The target was a DUF3850 domain-containing protein from Paenibacillus.

Target sequence: MTTHELKIHPKYFSAVVTGIKTFEVRKKDQDYKVGDVLLLKEFDPVTNKYTGGYVGREVTYIFDEQPFVPEGYVIMAIEPA

Starting antibody Fv, numbered sequentially along each chain: VH: QVQLVQSGAEVKKPGSSVKVSCKASGGSISDGKVNWVRQAPGQGLEWMGGIKALYGITNYAQKFQGRVTITADKSTSTAYMELSSLRSEDTAVYYCARFVQGSGGDGRLTFVWGQGTTVTVSS VL: QSVLTQPPSASGTPGQRVTISCSGSSSLGELFSVNWYQQLPGTAPKLLIYDMARRASGVPDRFSGSKSGTSASLAISGLQSEDEADYYCAAFNHKSRAKVFGGGIKLTVL

Predicted structure:
């Protein structure tokens, strides 16, 4: 099982931590698997800095079936780690 | 609302095994991760392991590695925890539990617990 | 290896604010995914706080969570007699890929 450190912009970070956003959409630039952990680190692109906010999410489901998900992308269901 | 209903209390002898069931209603066991947590009398909470039921992928606490097996049957929406080579210190209440969306439309989660299963290990 | 330490007890009087702590071992680094649970006698635990500071659905705002480095805190303002309970922190240990509970703290309301 792998922990993936990922930047997330404040808008999406807020949605994830409130539980409204229960998924992540990512480019397949890493080998994501069910059971992996996403360490989502809040990064503000306006200030070009990490805010210090972060959350851990466990991947519970992976969906990458075309034509529903563009080639090279993955949708992952997530829940608090 | 999701409810988790566990099997009944068990009395076991040392060296035997116990298998506790956890059936989801009001939702599917495949919707996320089912956790198993135990609590010995007068003691704290202890995480044993969990399962992503859709894929059958498990994680176990190191303390229980080799003695615990967590499984799921998607067709019955039921998770199972089996603990082998029982000792008297395994006497505890065993809970299944998981995150779910809260019922207030407030964008917050809650954590649903089964009612608990008392396992007593004695000669 | 990774251990969450809580003091064994705390106390307060009705209407006061109490803060209870949870400390991780240095090998954990910064804590993440800290949850807080309340357990009333004879009942299953109840989630109060997830993700360090997010109140679970239906939890009143007098419960709040925070973290600093390897430590996390639960604050209870406007203390009530029904807040007398055991309180547990839990965190995800990303190295062992396991959830870890603290030892629990008994809060007495005097």
């Amino acid at each position: 099982m792998t922990t993936h450190e990922l930047k997330i912009h404040p808008k999406y970070f807020s949605a994830v931590v409130t539980g409204i956003k229960t998924f992540e959409v990512r480019k397949k630039d890493q080998d994501y698997k069910v059971g992996d952990v996403l360490l989502l680190k809040e990064f503000d692109p306006v200030t070009n800095k990490y805010t210090g906010g972060y959350v851990g999410r466990e991947v519970t489901y992976i969906f990458d079936e075309q034509p529903f998900v563009p080639e090279g992308y993955v949708i992952m269901a997530i829940e608090p780690a | 609302q999701v409810q988790l209903v566990q099997s009944g209390a068990e009395v076991k002898k040392p060296g035997s095994s116990v298998k506790v069931s956890c059936k989801a209603s009001g939702g599917s066991i495949s919707d996320g991760k089912v956790n198993w947590v135990r609590q010995a009398p007068g003691q704290g909470l202890e995480w044993m392991g969990g399962i992503k039921a859709l894929y059958g992928i498990t994680n176990y606490a190191q303390k229980f590695q080799g003695r615990v097996t967590i499984t799921a049957d998607k067709s019955t929406s039921t998770a199972y925890m089996e603990l082998s080579s029982l000792r008297s210190e395994d006497t505890a209440v065993y809970y299944c539990a998981r995150f779910v969306q809260g019922s207030g439309g407030d964008g917050r989660l809650t954590f649903v617990w089964g009612q608990g299963t008392t396992v007593t290990v004695s000669s | 290896q990774s251990v969450l330490t809580q003091p064994p007890s705390a106390s307060g009087t009705p209407g006061q604010r109490v803060t209870i702590s949870c400390s991780g071992s240095s090998s954990l680094g910064e804590l993440f995914s800290v949850n807080w649970y309340q357990q009333l006698p004879g009942t299953a635990p109840k989630l109060l706080i997830y993700d360090m500071a997010r109140r679970a659905s239906g939890v009143p705002d007098r419960f709040s969570g925070s973290k600093s480095g390897t430590s996390a805190s639960l604050a209870i303002s406007g203390l009530q007699s029904e807040d007398e309970a055991d309180y547990y922190c839990a965190a995800f240990n990303h190295k062992s890929r396991a959830k870890v509970f603290g030892g629990g703290i008994k809060l007495t309301v005097l």

Every structure and outcome here reflects how a prediction model saw the interface, and none was measured in a laboratory.

## Mutant 1: VH Ile57 and Arg108

Changing VH Ile57 to Thr and VH Arg108 to Ala was computed to be strongly unfavorable against the starting design, which remained the current lead. Ile57 in CDR-H2 had rested against target Val34, and Arg108 in CDR-H3 had shared a backbone-to-backbone hydrogen bond with target Thr18. The mutant had no reliable pose, and neither change could be blamed alone.

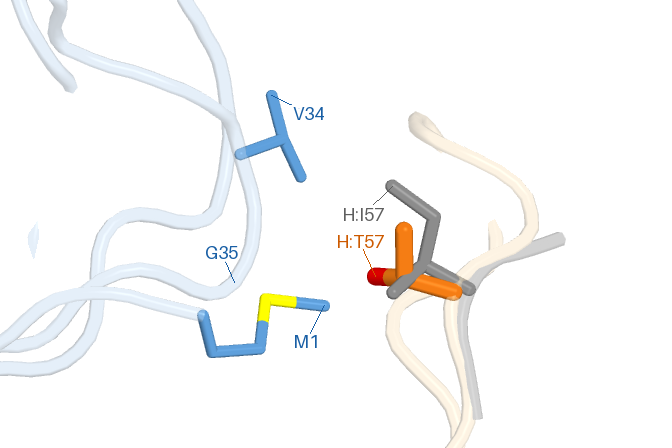
VH Ile57 to Thr, overlaid on the earlier pose, with the old side chain gray, the new one orange, and target Met1, Val34 and Gly35 blue. Here and below, any dashes link polar atoms that lie close in one sampled model; the description keeps to bonds found in a majority of the models.

## Mutant 2: VH Lys33 and VL Phe32

VH Lys33 to Gly with VL Phe32 to Leu was computed to be neutral and was not kept. In CDR-H1, glycine lost the salt bridge to target Glu58 but retained a backbone hydrogen bond to target Glu79. In CDR-L1, leucine still met target Leu39 and Tyr54, though no longer Gly56. VL Lys99 left the backbone of target Ala81 to pair with Glu58, possibly compensating.

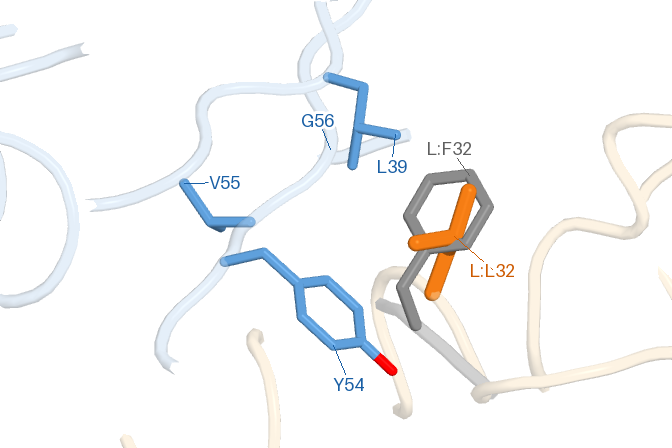
VL Phe32 to Leu beside target Leu39, Tyr54, Val55 and Gly56.

## Mutant 3: VH Gly32

VH Gly32 to His, in CDR-H1, was computed to be unfavorable. Glycine had only grazed target Glu79, and the mutant could not be placed with confidence, so the contacts did not explain the loss.

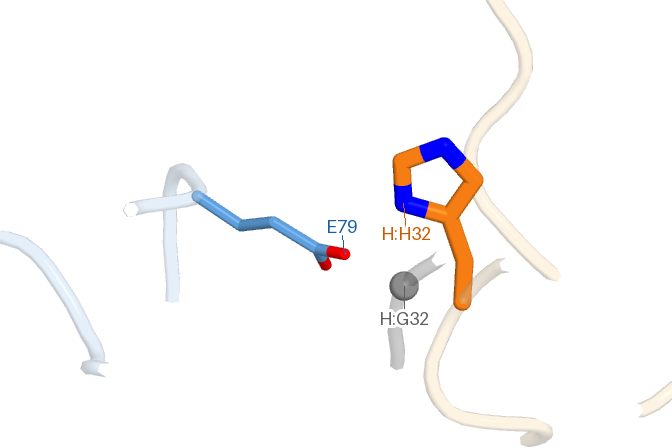
VH Gly32 to His near target Glu79.

## Mutant 4: VL Phe32

For VL Phe32 to His, the computed effect was strongly unfavorable. Phenylalanine had lain against target Leu39, Tyr54 and Gly56, whereas histidine gave no dependable pose. Since leucine had been tolerated in mutant 2, this site probably needed a nonpolar side chain more than a ring.

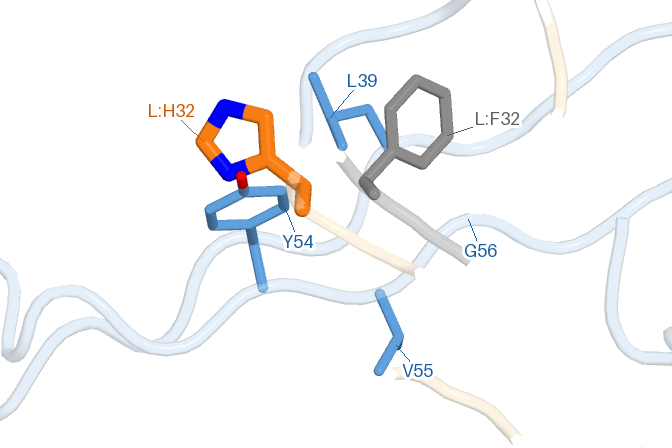
VL Phe32 to His, overlaid on the earlier pose, with target Leu39, Tyr54, Val55 and Gly56.

## Mutant 5: VL Glu30 and Phe92

Together, VL Glu30 to Ser and VL Phe92 to Glu were computed to be highly unfavorable. Glu30 in CDR-L1 had hydrogen-bonded to target Tyr54, and Phe92 in CDR-L3 had covered target Val37 and Ala81. A charge beside those nonpolar side chains may have been costly, but the new pose was uncertain and the two effects were inseparable.

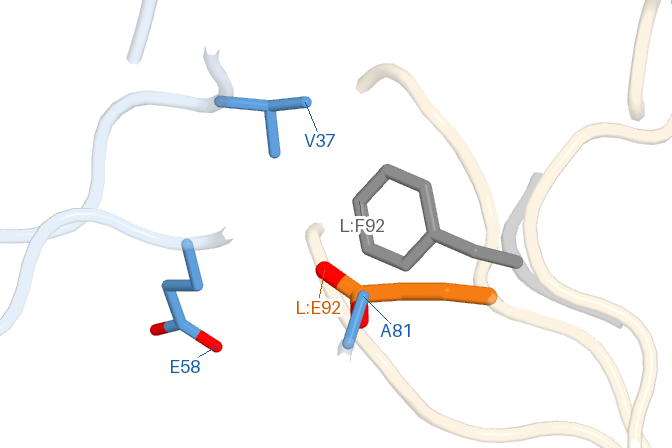
VL Phe92 to Glu near target Val37, Glu58 and Ala81.

## Mutant 6: VL Glu30

VL Glu30 to Pro was computed to be strongly unfavorable. Glutamate had offered target Tyr54 both packing and a hydrogen bond. Proline cannot make that side-chain bond and also constrains the backbone. Either could have mattered, but no trustworthy pose emerged to show which.

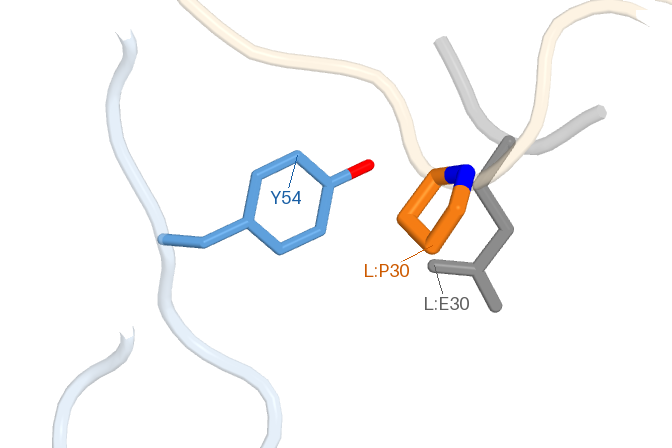
VL Glu30 to Pro beside target Tyr54.

## Mutant 7: VL Phe92 and Arg97

Two CDR-L3 changes, VL Phe92 to Ile and VL Arg97 to Asp, were computed to be very unfavorable. In the current lead, Phe92 touched target Val37 and Ala81, and Arg97 lay against target Met1. The mutant's contacts were unresolved, leaving the lost ring and the shorter, oppositely charged side chain as possible causes.

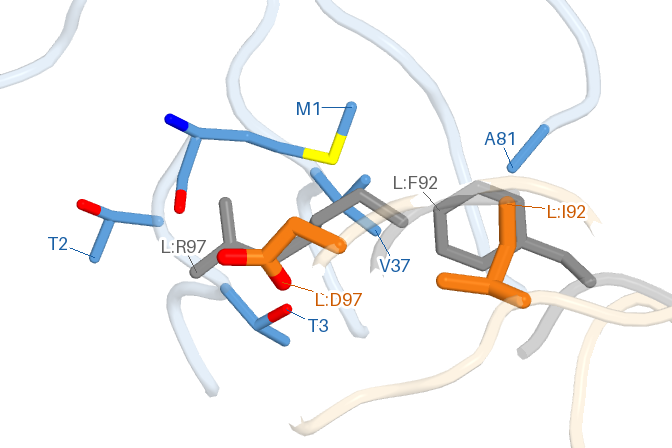
VL Phe92 to Ile and VL Arg97 to Asp with target Met1, Thr2, Thr3, Val37 and Ala81.

## Mutant 8: VH Phe99 and VL Leu31

Pairing VH Phe99 to Thr with VL Leu31 to Trp was computed to be unfavorable. Phe99 in CDR-H3 had pressed against target Pro80, and the backbone of Leu31 in CDR-L1 had hydrogen-bonded to target Tyr54. Aromatic rings pack well against proline, so threonine may have been a poor substitute. With no reliable pose, however, crowding by tryptophan was also plausible.

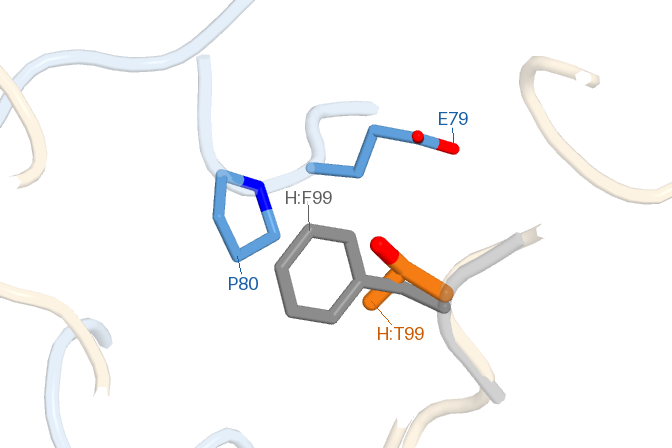
VH Phe99 to Thr, overlaid on the earlier pose, with target Glu79 and Pro80.

## Mutant 9: VH Leu109 and VL Lys99

The mutant carrying VH Leu109 to Val and VL Lys99 to Ile was computed to be strongly unfavorable. Leu109 in CDR-H3 had contacted target Pro80, and Lys99 in CDR-L3 had hydrogen-bonded to the backbone of target Ala81. Valine's shorter reach or isoleucine's lack of a side-chain donor could have been responsible, though the pose was too uncertain to tell.

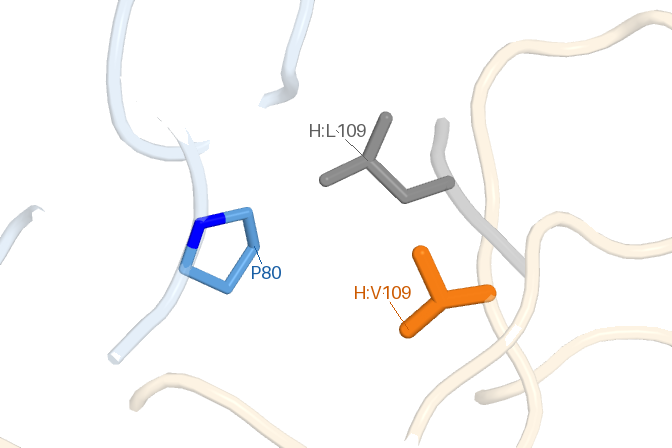
VH Leu109 to Val beside target Pro80.

## Mutant 10: VL Glu30

VL Glu30 to Phe was computed to be unfavorable, though less so than proline. It gave no dependable pose. A ring might pack against target Tyr54 but could not replace glutamate's hydrogen bond, which suggested that the polar contact mattered in the starting design.

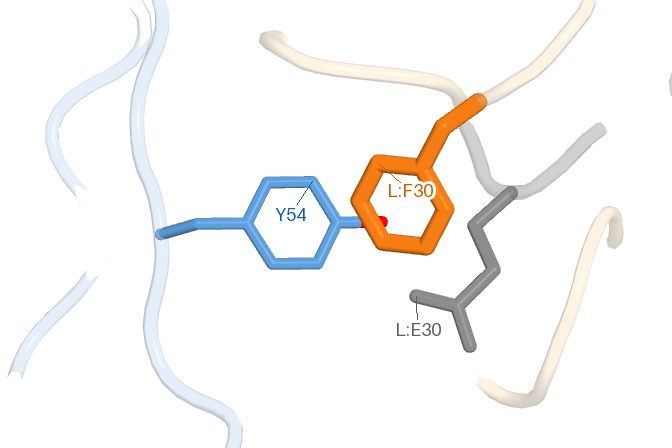
VL Glu30 to Phe, overlaid on the earlier pose, with target Tyr54.

## Mutant 11: VH Tyr55

In CDR-H2, VH Tyr55 to Val was computed to be highly unfavorable. Tyrosine had packed against target Val34 and Tyr61 and hydrogen-bonded to the backbone of target Ile62. The mutant could not be placed reliably, but a short side chain without a hydroxyl was unlikely to fill both roles.

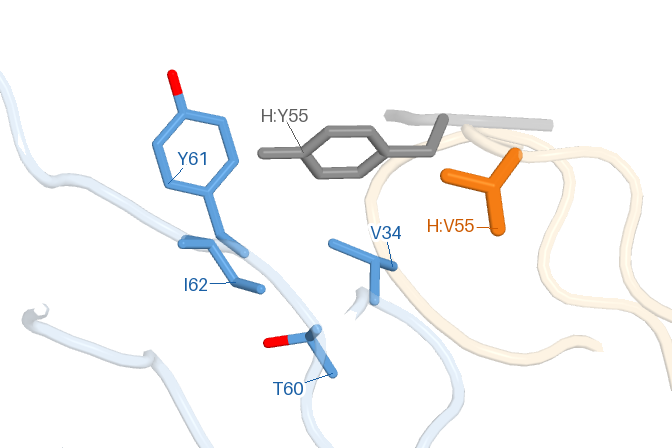
VH Tyr55 to Val among target Val34, Thr60, Tyr61 and Ile62.

## Mutant 12: VH Phe99 and VL His94

VH Phe99 to Trp with VL His94 to Phe was computed to be strongly favorable, and this mutant became the current lead. Tryptophan kept the contact with target Pro80, added a hydrogen bond to its backbone and reached target Glu79. In CDR-L3, histidine had only brushed target Thr3, whereas phenylalanine settled against Thr3, Val37 and Leu39. Elsewhere, VL Ser33 lost its packing against target Ala81.

Both changes made chemical sense: tryptophan offers a broader ring with a hydrogen-bond donor, and phenylalanine suits a largely nonpolar patch. Neither was tried alone, so the credit belonged to the pair.

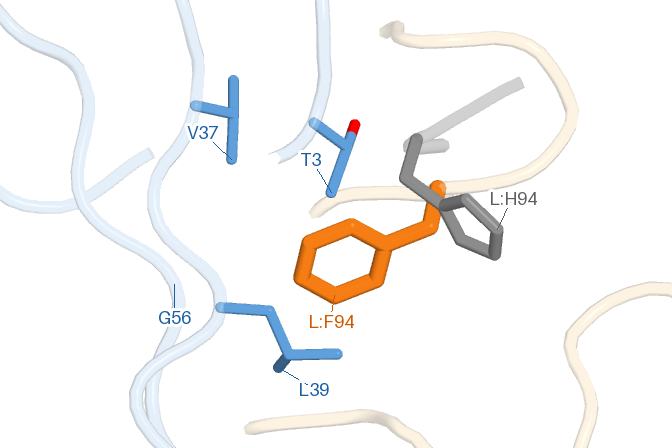
VL His94 to Phe with target Thr3, Val37, Leu39 and Gly56.

## Mutant 13: VH Lys52

VH Lys52 to Ile, in CDR-H2, was computed to be favorable and was carried forward. Lysine had contacted target Val34, Glu58 and Thr60, forming a salt bridge with Glu58. Isoleucine kept only Val34 and Thr60, so added contacts did not explain the gain. Perhaps the salt bridge had not repaid the cost of stripping water from lysine, particularly with VH Lys33 available to pair with the same glutamate.

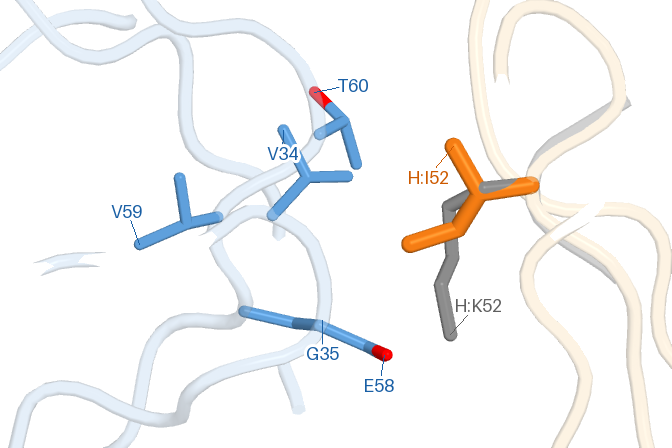
VH Lys52 to Ile near target Val34, Glu58 and Thr60.

## Mutant 14: VH Arg108 and VL Arg97

Changing VH Arg108 to Gln and VL Arg97 to Met was computed to be neutral, so the current lead stood. Arg108 by then only skimmed target Thr18, and glutamine made no consistent contact. Methionine lost Arg97's hydrogen bond to the backbone of target Met1 but packed against both Met1 and target Val37, apparently an even trade.

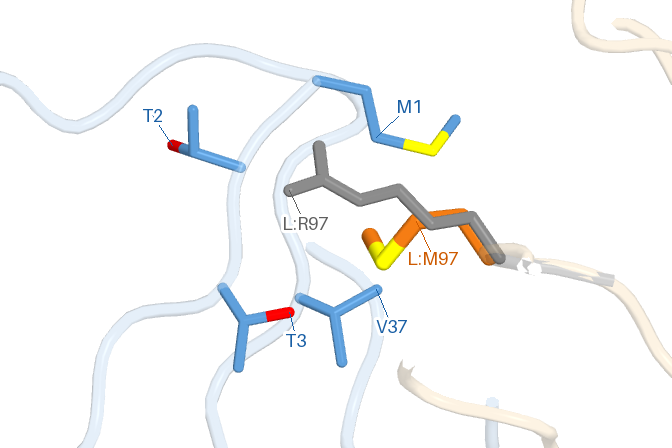
VL Arg97 to Met with target Met1, Thr2, Thr3 and Val37.

## Mutant 15: VH Tyr55 and VL Arg54

For VH Tyr55 to Val with VL Arg54 to Tyr, the computed result was essentially unchanged, and neither was kept. Valine held on to target Val34 but lost target Tyr61 and the hydrogen bond to Ile62. In CDR-L2, arginine had touched target Thr18, while tyrosine covered Val17 as well. VH Ile52 also gained contact with target Glu58, and VL Tyr50 with target Thr18. These gains, or the improved background, may have cushioned a change that had been costly in mutant 11.

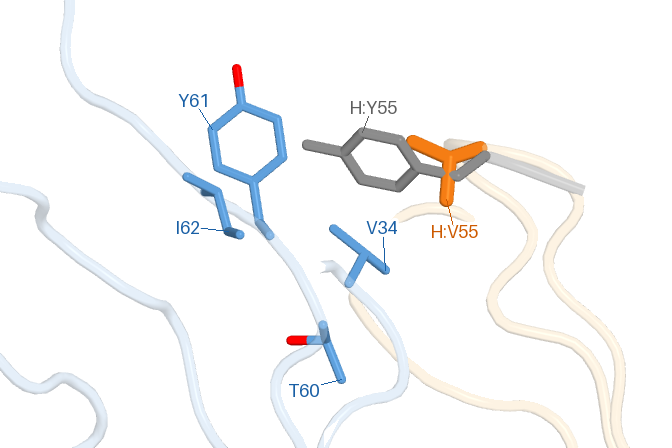
VH Tyr55 to Val beside target Val34, Thr60, Tyr61 and Ile62.

## Mutant 16: VH Gly107 and VL Arg54

Together, VH Gly107 to Tyr and VL Arg54 to Val were computed to be favorable, and both entered the current lead. Glycine in CDR-H3 had scarcely reached target Thr18, Gly19 and Ile20, whereas tyrosine rested against Ile20. Valine met target Val17 and Thr18, where arginine had met only Thr18. VL Tyr50 and Asp51 also gained packing against target Thr18 and Val17, respectively. Fuller coverage of this largely nonpolar stretch probably helped, although each change's share was unknown.

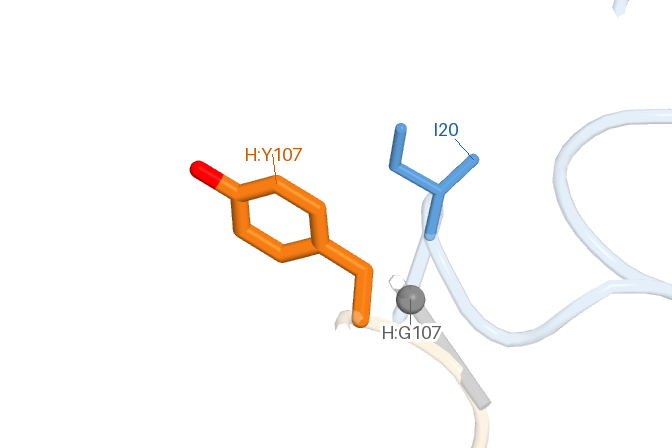
VH Gly107 to Tyr beside target Ile20.

## What the predictions favored

Mutant 16 was the best design overall, computed to be far more favorable than the start. Its new residues were VH Ile52, Trp99 and Tyr107, and VL Val54 and Phe94.

Final sequence: VH: QVQLVQSGAEVKKPGSSVKVSCKASGGSISDGKVNWVRQAPGQGLEWMGGIIALYGITNYAQKFQGRVTITADKSTSTAYMELSSLRSEDTAVYYCARWVQGSGGDYRLTFVWGQGTTVTVSS VL: QSVLTQPPSASGTPGQRVTISCSGSSSLGELFSVNWYQQLPGTAPKLLIYDMAVRASGVPDRFSGSKSGTSASLAISGLQSEDEADYYCAAFNFKSRAKVFGGGIKLTVL

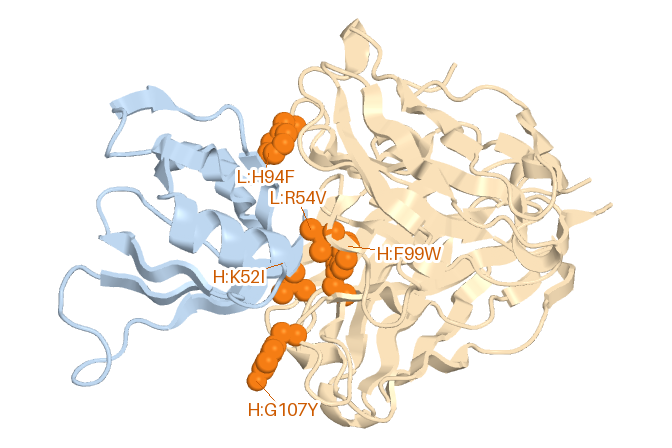
The final complex, with the target pale blue, the binder pale orange and side chains that differ from the start as orange spheres.

The predictions favored broad nonpolar coverage of this target. In VH, that meant a large aromatic at 99 and leucine at 109 around target Pro80, an aromatic at 107 against target Ile20, and isoleucine over lysine at 52 beside target Val34. In VL, it meant nonpolar side chains at 32, 92 and 94, all phenylalanine in the best design, across target Val37, Leu39 and Tyr54, plus valine at 54 against target Val17 and Thr18. Several of these preferences rested on paired changes.

Polar contacts accompanied that packing in the final model. VH Lys33 and VL Asp51 formed salt bridges with target Glu58 and Arg57, respectively, while VH Tyr55 and Trp99 and VL Tyr50 and Lys99 hydrogen-bonded to the target's backbone.

At least in the starting background, the predictions argued against histidine at VH 32 or VL 32, proline or phenylalanine at VL 30, and shortening VH Tyr55 to valine on its own. They also disfavored paired changes that removed the ring at VH 99 or VL 92, or shrank the nonpolar side chain at VH 57 or VH 109.